# A nanobody against the helix and sheet of dynein light chain

The surface this nanobody covers on dynein light chain from Saccharomycetales is formed by a helix lying beside a β-strand and the loop that follows it. Hydrophobic side chains fill the middle, and acidic and polar groups line the rim.

Target sequence: MSTDMQEVVFNLTEKALQSYKKNAELSAYLKKEMDKQYGTTWHCIVGKNFGSFVSHEAGNFIYFYIGDRAFQLFKTS

Starting nanobody: QVQLQESGGGLVQAGGSLRLSCAASGSYSSTVYVGWYRQAPGKEREFVAGIFRSGFTTYADSVKGRFTISRDNDTVYLQMNSLKPEDTAVYYCAALDPAGPPSSPPEPYWGQGTQVTVSS

Modelled complex:
Amino acid sequence: MSTDMQEVVFNLTEKALQSYKKNAELSAYLKKEMDKQYGTTWHCIVGKNFGSFVSHEAGNFIYFYIGDRAFQLFKTS
Amino acid sequence: QVQLQESGGGLVQAGGSLRLSCAASGSYSSTVYVGWYRQAPGKEREFVAGIFRSGFTTYADSVKGRFTISRDNDTVYLQMNSLKPEDTAVYYCAALDPAGPPSSPPEPYWGQGTQVTVSS
């Protein structure tokens, strides 16, 4: 994921955390904003502990922690 | 990869205070978020406090009102007041930086940590 796109993702995550507490609300906010800014189709998983195995478009995947939550965000065609 | 150096740990009596520091290679100017985490023996690493570049802060419920996270251009601080024996752990910091790879995985990018021991 490009540096510019990472900055957008981190800023959206901060805004989401200022507004929402539930993982489902955080993931919905991030997915919808990424679809809006970068086109469909984005997917977002938020949780404290999860396993995942996904396919994604090259360069359109990020996995990071903020606080006690992991955020996984990726795009499929 | 961001390289982080924790410092300021030590031995303190219950009710005491310590101030931890997290210094990164170069400046924090590009860093979006810094978080403090702790790990006691035989337990999983847990979140303590975090600060965004904007100054927005979050805290774990167990430390809220006792710990304060802050930053300047060069360093992120964790002021720990009213310390309890259950605060005994190795404390780690981690940073998110869009100009470099994110902090990951937890072990290699967290440094060695700084030990905090709170005696009763």

The structures here are modeled, so every effect on binding is a prediction rather than a measurement. Residues are numbered sequentially along each chain, without an antibody scheme.

At the start, the binder's Val32, Leu96 and Pro98 gather around target Phe10. Its CDR2 lies along the helix, while Tyr33 of CDR1 and the framework residues Tyr37 and Phe47 meet the loop at target Gly67. Each mutant is compared with the parent, the best design so far, which stays the same unless a replacement is named.

## CDR2 along the helix

S54L seems to diminish predicted affinity sharply. Binder Ser54 hydrogen-bonds to target Glu14, whereas leucine lies against that glutamate and makes a backbone hydrogen bond to it. A bulky, nonpolar group probably suits this charged rim poorly, and a new contact between binder Pro105 and target Tyr63 does not compensate.

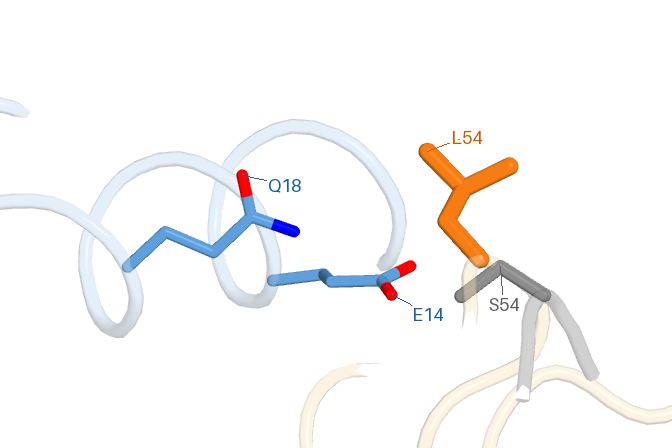
S54L beside target Glu14 and Gln18, with the old side chain gray, the new one orange and target residues blue. Here and below, any dashes link polar atoms that lie close in one sampled model; only those that persist from model to model count as bonds in the text.

With F56S, the binder likely ranks below the parent. Binder Phe56 spreads across target Glu14, Leu17 and Gln18. Serine offers only a hydrogen bond to Glu14, and binder Phe52 also loses touch with Leu17. The polar contact appears to be a poor exchange for covering this hydrophobic stretch of helix.

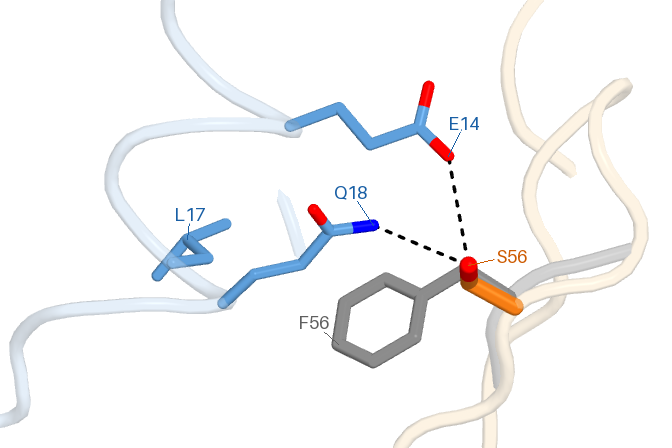
F56S with target Glu14, Leu17 and Gln18.

## Around target Ile66 and Gly67

Here is the call for Y33A with L96D: predicted binding is far down. In the parent, Tyr33 rests on target Ile66 and hydrogen-bonds to the Gly67 backbone, while Leu96 of CDR3 touches target Phe10, Phe64 and Ile66. The mutant has no reliable modeled position. Removing the ring or placing a charge among hydrophobic residues could each be responsible.

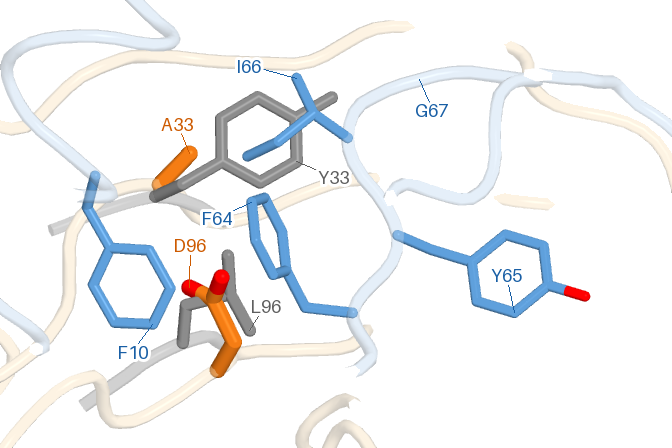
Y33A and L96D overlaid on the parent's pose, with target Phe10, Phe64, Ile66 and Gly67.

Here is what F52Y does to this binder: it lowers predicted affinity. Phe52 of CDR2 contacts target Glu14, Leu17 and Ile66. Tyrosine keeps Glu14 and Ile66 but lets go of Leu17, while binder Pro106 picks up target Ile62. The added hydroxyl may be awkward to accommodate where helix meets strand.

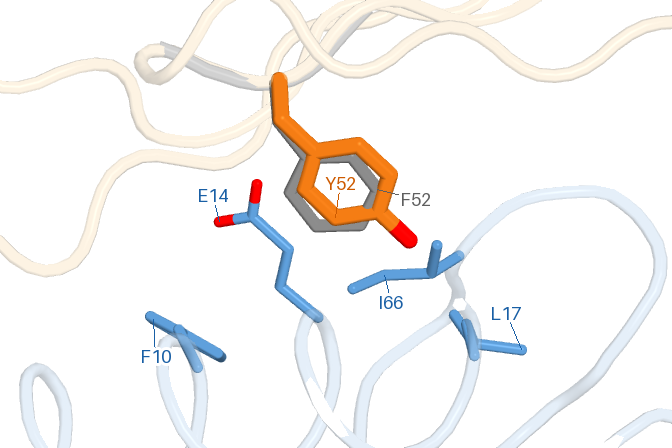
F52Y with target Phe10, Glu14, Leu17 and Ile66.

Y33R with F52S seems to diminish computed affinity greatly. Both of the parent's rings lean on target Ile66, and without them no dependable complex emerges. Neither a charged arginine nor a small serine is likely to replace that nonpolar cover, although their effects cannot be separated.

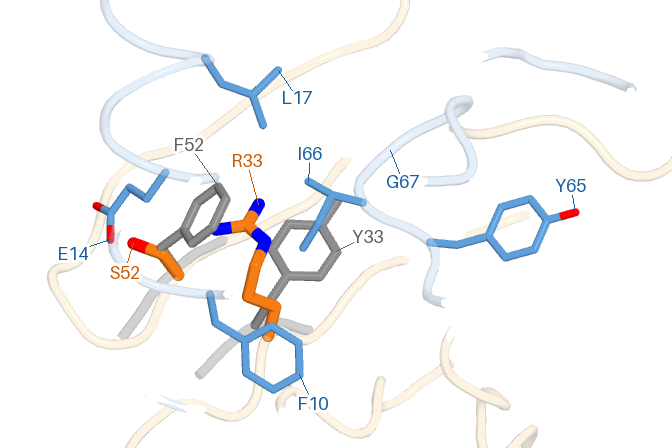
Y33R and F52S overlaid on the parent's pose, with target Glu14, Leu17, Ile66 and Gly67.

With Y33F, F52Y and P102D, the binder likely ranks below the parent. Phe33 stays on target Ile66 but lacks the hydroxyl to bond with Gly67. Tyr52 keeps target Leu17 this time, and position 102 in CDR3 makes no lasting contact before or after. Binder Pro106 gains target Phe10 and Ile62. Because F52Y is unfavorable alone, the cost of the missing hydrogen bond remains uncertain.

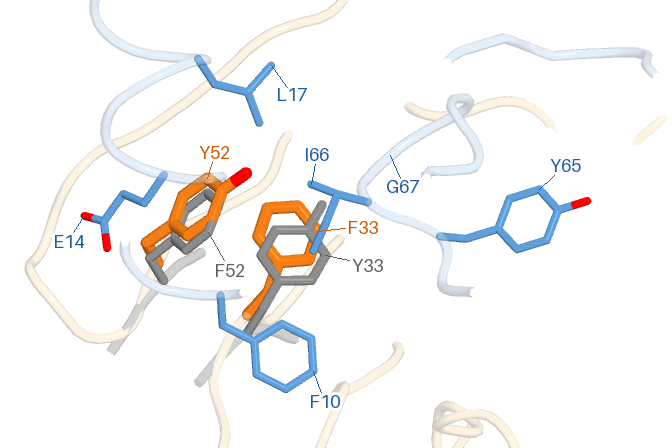
Y33F and F52Y with target Glu14, Leu17, Ile66 and Gly67.

The call for Y33A, L96I and D97E is that predicted binding is far down. The mutant cannot be placed with confidence. Binder Asp97 only grazes target Gln6 in the parent, and both CDR3 mutations preserve chemical character, so suspicion falls on the loss of Tyr33. Still, isoleucine branches closer to the backbone than leucine and could fit less well against target Phe10 and Phe64.

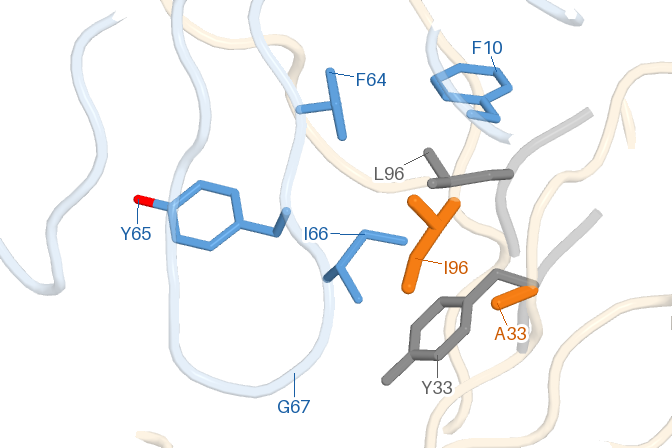
Y33A and L96I overlaid on the parent's pose, with target Phe10, Phe64, Ile66 and Gly67.

Here is what V32Y and Y33M do together: they lower expected affinity. Tyr32 keeps valine's contact with target Phe10 and adds Glu7, while Met33 touches target Ile66 without bonding to Gly67. The binder shifts, bringing its Pro105 onto target Tyr63 and its Phe52 off target Leu17. Nonpolar contact at position 33 may be too little to hold the original seating, or the larger residue at 32 may displace it.

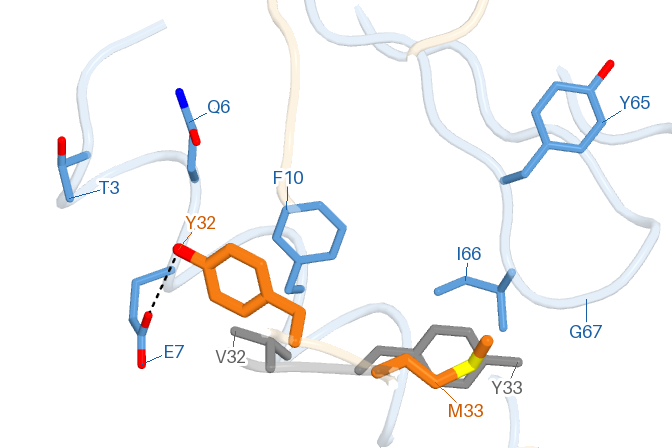
V32Y and Y33M with target Glu7, Phe10, Ile66 and Gly67.

Y33Q seems to diminish modeled affinity. Glutamine can donate a hydrogen bond, yet it only brushes target Ile66 and Gly67. The binder moves, its Tyr37 no longer rests against Gly67, and its Pro105 meets target Tyr63. This single mutation suggests that the rigid tyrosine ring both covers Ile66 and holds a donor in place.

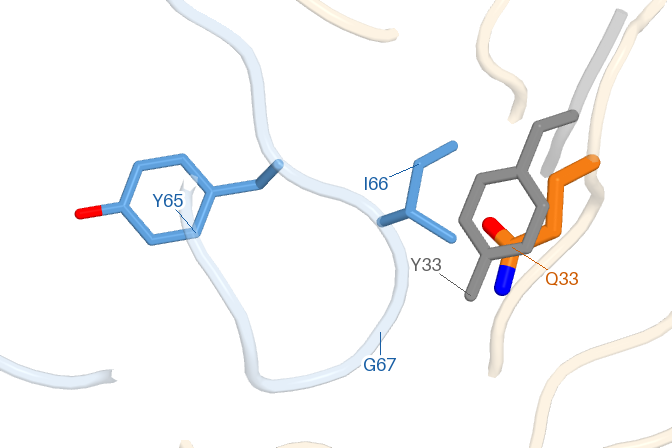
Y33Q with target Tyr65, Ile66 and Gly67.

With Y33K, the binder likely ranks far below the parent. No trustworthy arrangement remains to replace tyrosine's contacts with target Ile66 and Gly67. Since lysine fares worse than neutral glutamine, a charge beside the hydrophobic Ile66 plausibly adds to the cost of losing the ring.

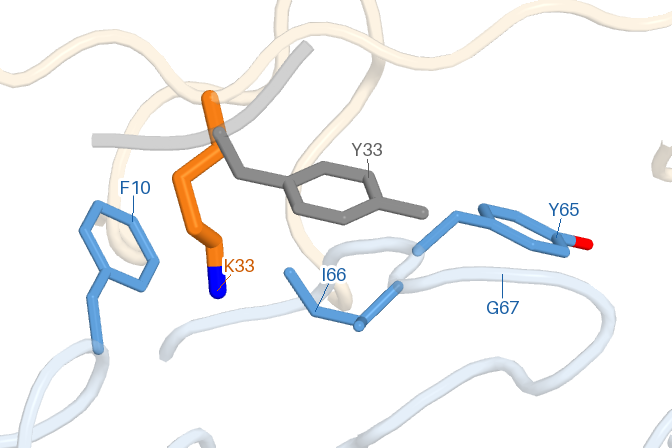
Y33K overlaid on the parent's pose, with target Phe10, Tyr65, Ile66 and Gly67.

## The middle of CDR3

Here is the call for G100P: predicted binding is up. Binder Gly100 skims target Gln6, while proline has no persistent target contact. Binder Pro105 gains target Tyr63, but that also happens in unfavorable mutants, so the contacts do not explain the result. Proline may stiffen the loop in a useful shape. The G100P mutant becomes the parent.

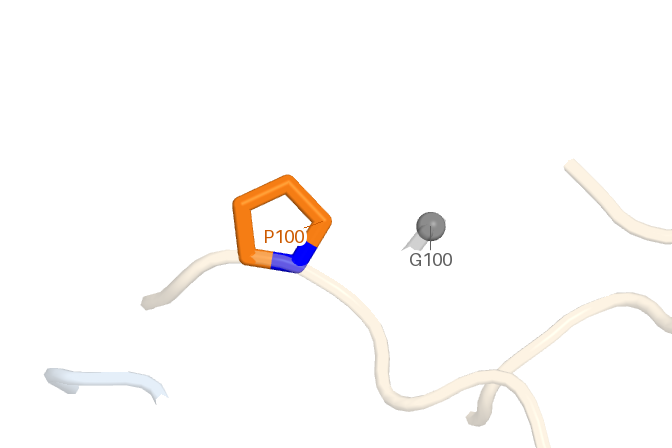
G100P, with the earlier binder overlaid on the new pose and no target residue near enough to draw.

## CDR1 and CDR2 between helix and loop

Here is what F52D and S54R do to this binder: they lower predicted affinity steeply. The parent's Phe52 contacts target Glu14, Leu17 and Ile66, and its Ser54 bonds to Glu14, but the mutant finds no convincing placement. Arginine could in principle pair with Glu14. Its bulk, or an aspartate facing acidic and nonpolar neighbors, may outweigh that attraction.

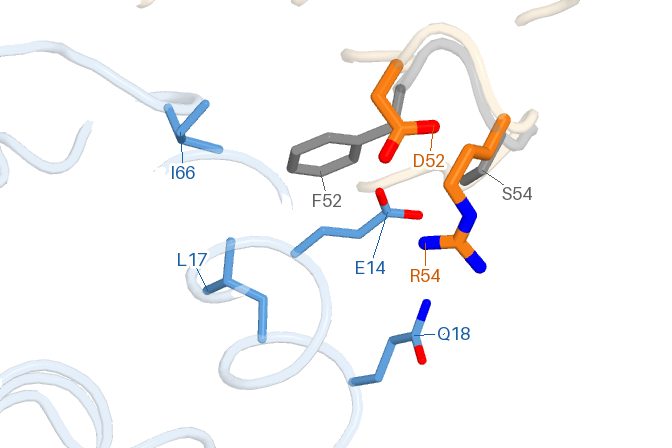
F52D and S54R overlaid on the parent's pose, with target Glu14, Leu17, Gln18 and Ile66.

Y33R with S54N seems to diminish expected affinity severely. The mutations replace the side chains that bond to target Gly67 and Glu14, and the modeled complex becomes unreliable. Arginine is the likelier cause, given the effect of lysine at position 33, but asparagine may contribute.

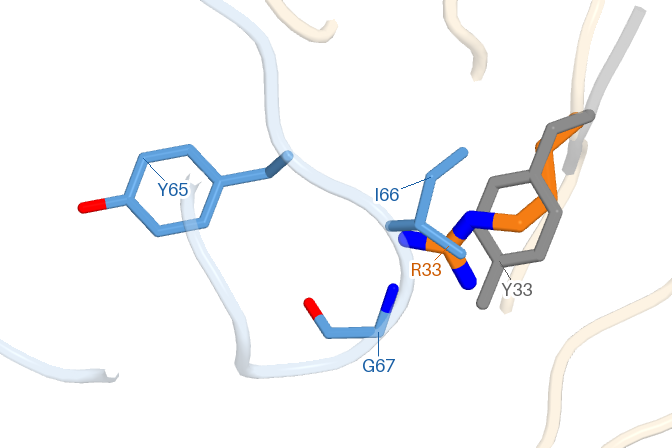
Y33R overlaid on the parent's pose, with target Tyr65, Ile66 and Gly67.

## The strand edge and the adjoining helix

With P101A and P106F, the binder likely ranks above the parent. Position 101 of CDR3 has no stable contact in either form. Pro106 scarcely reaches target Tyr63 and Phe64, whereas Phe106 nestles among target Gln6, Phe10, Ile62 and Phe64 and forms a main-chain hydrogen bond with the Tyr63 backbone. Phenylalanine brings both a ring for the hydrophobic groove and the backbone NH that proline lacks. That probably explains the gain, although P106F is not tested alone. Both mutations pass into the parent.

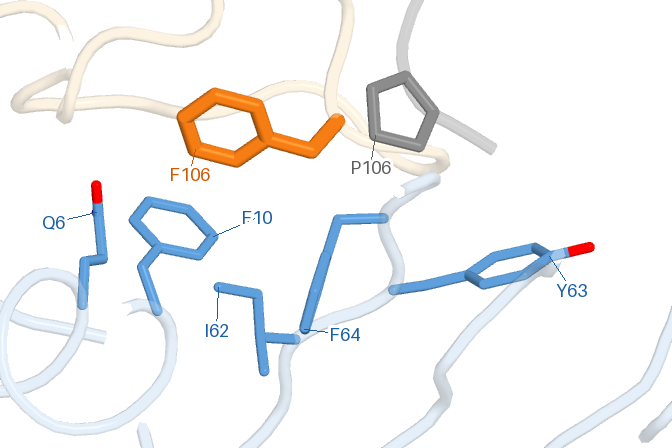
P106F with target Gln6, Phe10, Ile62, Tyr63 and Phe64, the earlier binder overlaid on the new pose.

The call for S54G, D97L and P98I is that predicted binding is up. In CDR3, Ile98 retains proline's contacts with target Thr3, Gln6 and Phe10 and adds Glu7, while position 97 still has no steady partner. In CDR2, Gly54 hardly touches target Glu14, but Gly55 and Phe56 now make backbone hydrogen bonds to it, and Phe52 reaches target Thr13. Glycine may let the loop settle closer, with the backbone taking over serine's role. No single mutation can claim the credit, and all three carry forward.

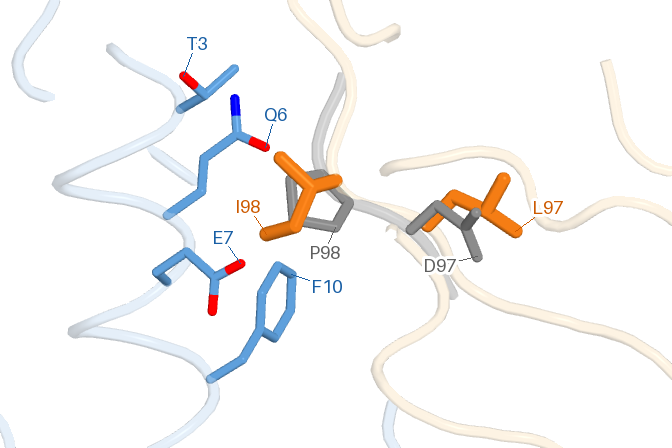
D97L and P98I with target Thr3, Gln6, Glu7 and Phe10.

## The outer edges of the interface

Here is what F56W and S104E do to this binder: they lower computed affinity. Trp56 preserves phenylalanine's contacts with target Glu14, Leu17 and Gln18, and Glu104 of CDR3 lies against target Phe61, which serine only grazes. Binder Gly54 gains a backbone bond to Glu14, and binder Leu96 gains contact with target Phe64. These contacts do not account for the decline. A strained fit of the larger ring or partial burial of the new charge is possible.

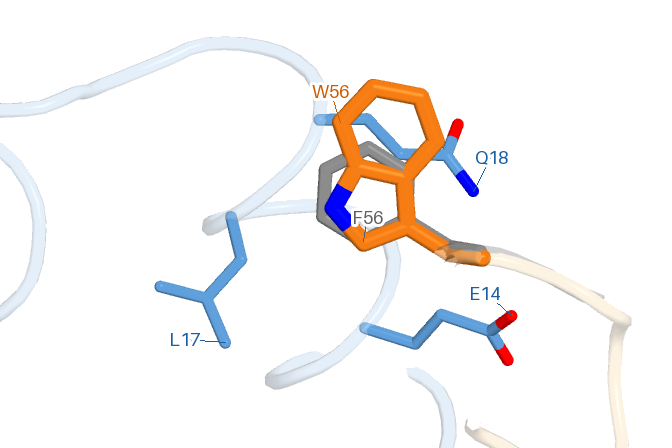
F56W with target Glu14, Leu17 and Gln18.

P105Y seems to leave predicted affinity about intact. Pro105 of CDR3 touches target Tyr63 and Tyr65, and tyrosine exchanges Tyr65 for Phe61. Binder Leu96 gains target Phe64, and binder Ala99 and Ser103 make backbone bonds to target Thr3 and Met1, respectively. Meanwhile, binder Gly55 loses its bond to target Glu14, and binder Ile98 leaves Thr3. Gains and losses apparently balance, and the parent keeps its proline.

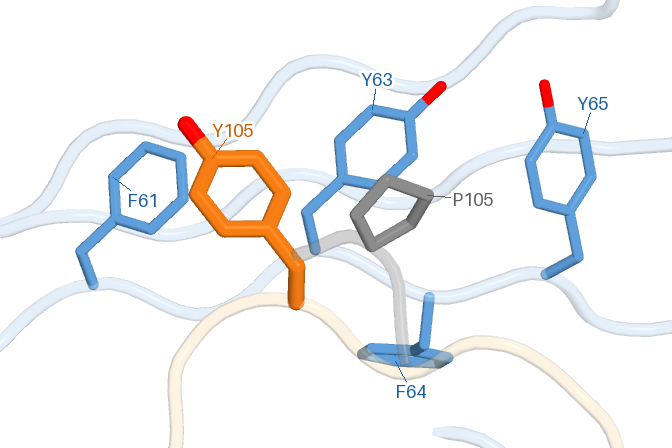
P105Y with target Phe61, Tyr63, Phe64 and Tyr65.

## The interface as a whole

The best design carries S54G, D97L, P98I, G100P, P101A and P106F. It is predicted to bind far better than the starting nanobody, and its interface is modeled with confidence.

Final sequence: QVQLQESGGGLVQAGGSLRLSCAASGSYSSTVYVGWYRQAPGKEREFVAGIFRGGFTTYADSVKGRFTISRDNDTVYLQMNSLKPEDTAVYYCAALLIAPAPSSPFEPYWGQGTQVTVSS

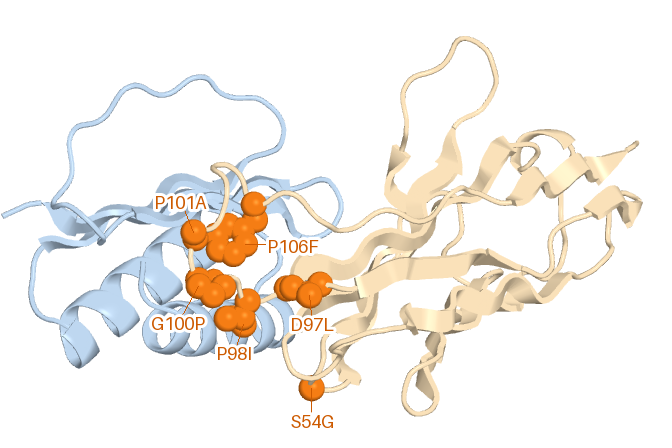
The final complex, with the target pale blue, the binder pale orange and side chains that differ from the start as orange spheres.

The predictions favor a binder that covers the hydrophobic strip of target Phe10, Leu17, Phe64 and Ile66 and makes hydrogen bonds along its borders. Binder position 33 does best with tyrosine, which combines a ring for Ile66 with a donor for target Gly67. Binder positions 52 and 56 do best with phenylalanine. The binder's Tyr37 and Phe47 at the target loop, and its Arg53 salt bridge to target Glu7, persist but are untested.

In CDR3, the favored combination has aliphatic residues at 96 and 98 around target Phe10, proline at 100, and phenylalanine at 106 beside the strand. In CDR2, it keeps position 54 small, with the neighboring backbone bonding to target Glu14.

The predictions disfavor replacing binder Tyr33, especially with a positive charge, as well as adding a hydroxyl at 52, placing leucine at 54 or shrinking 56 to serine. Combinations that put aspartate at 52 or 96 also fare very poorly, and extra contacts at the rim are no assurance of better predicted binding.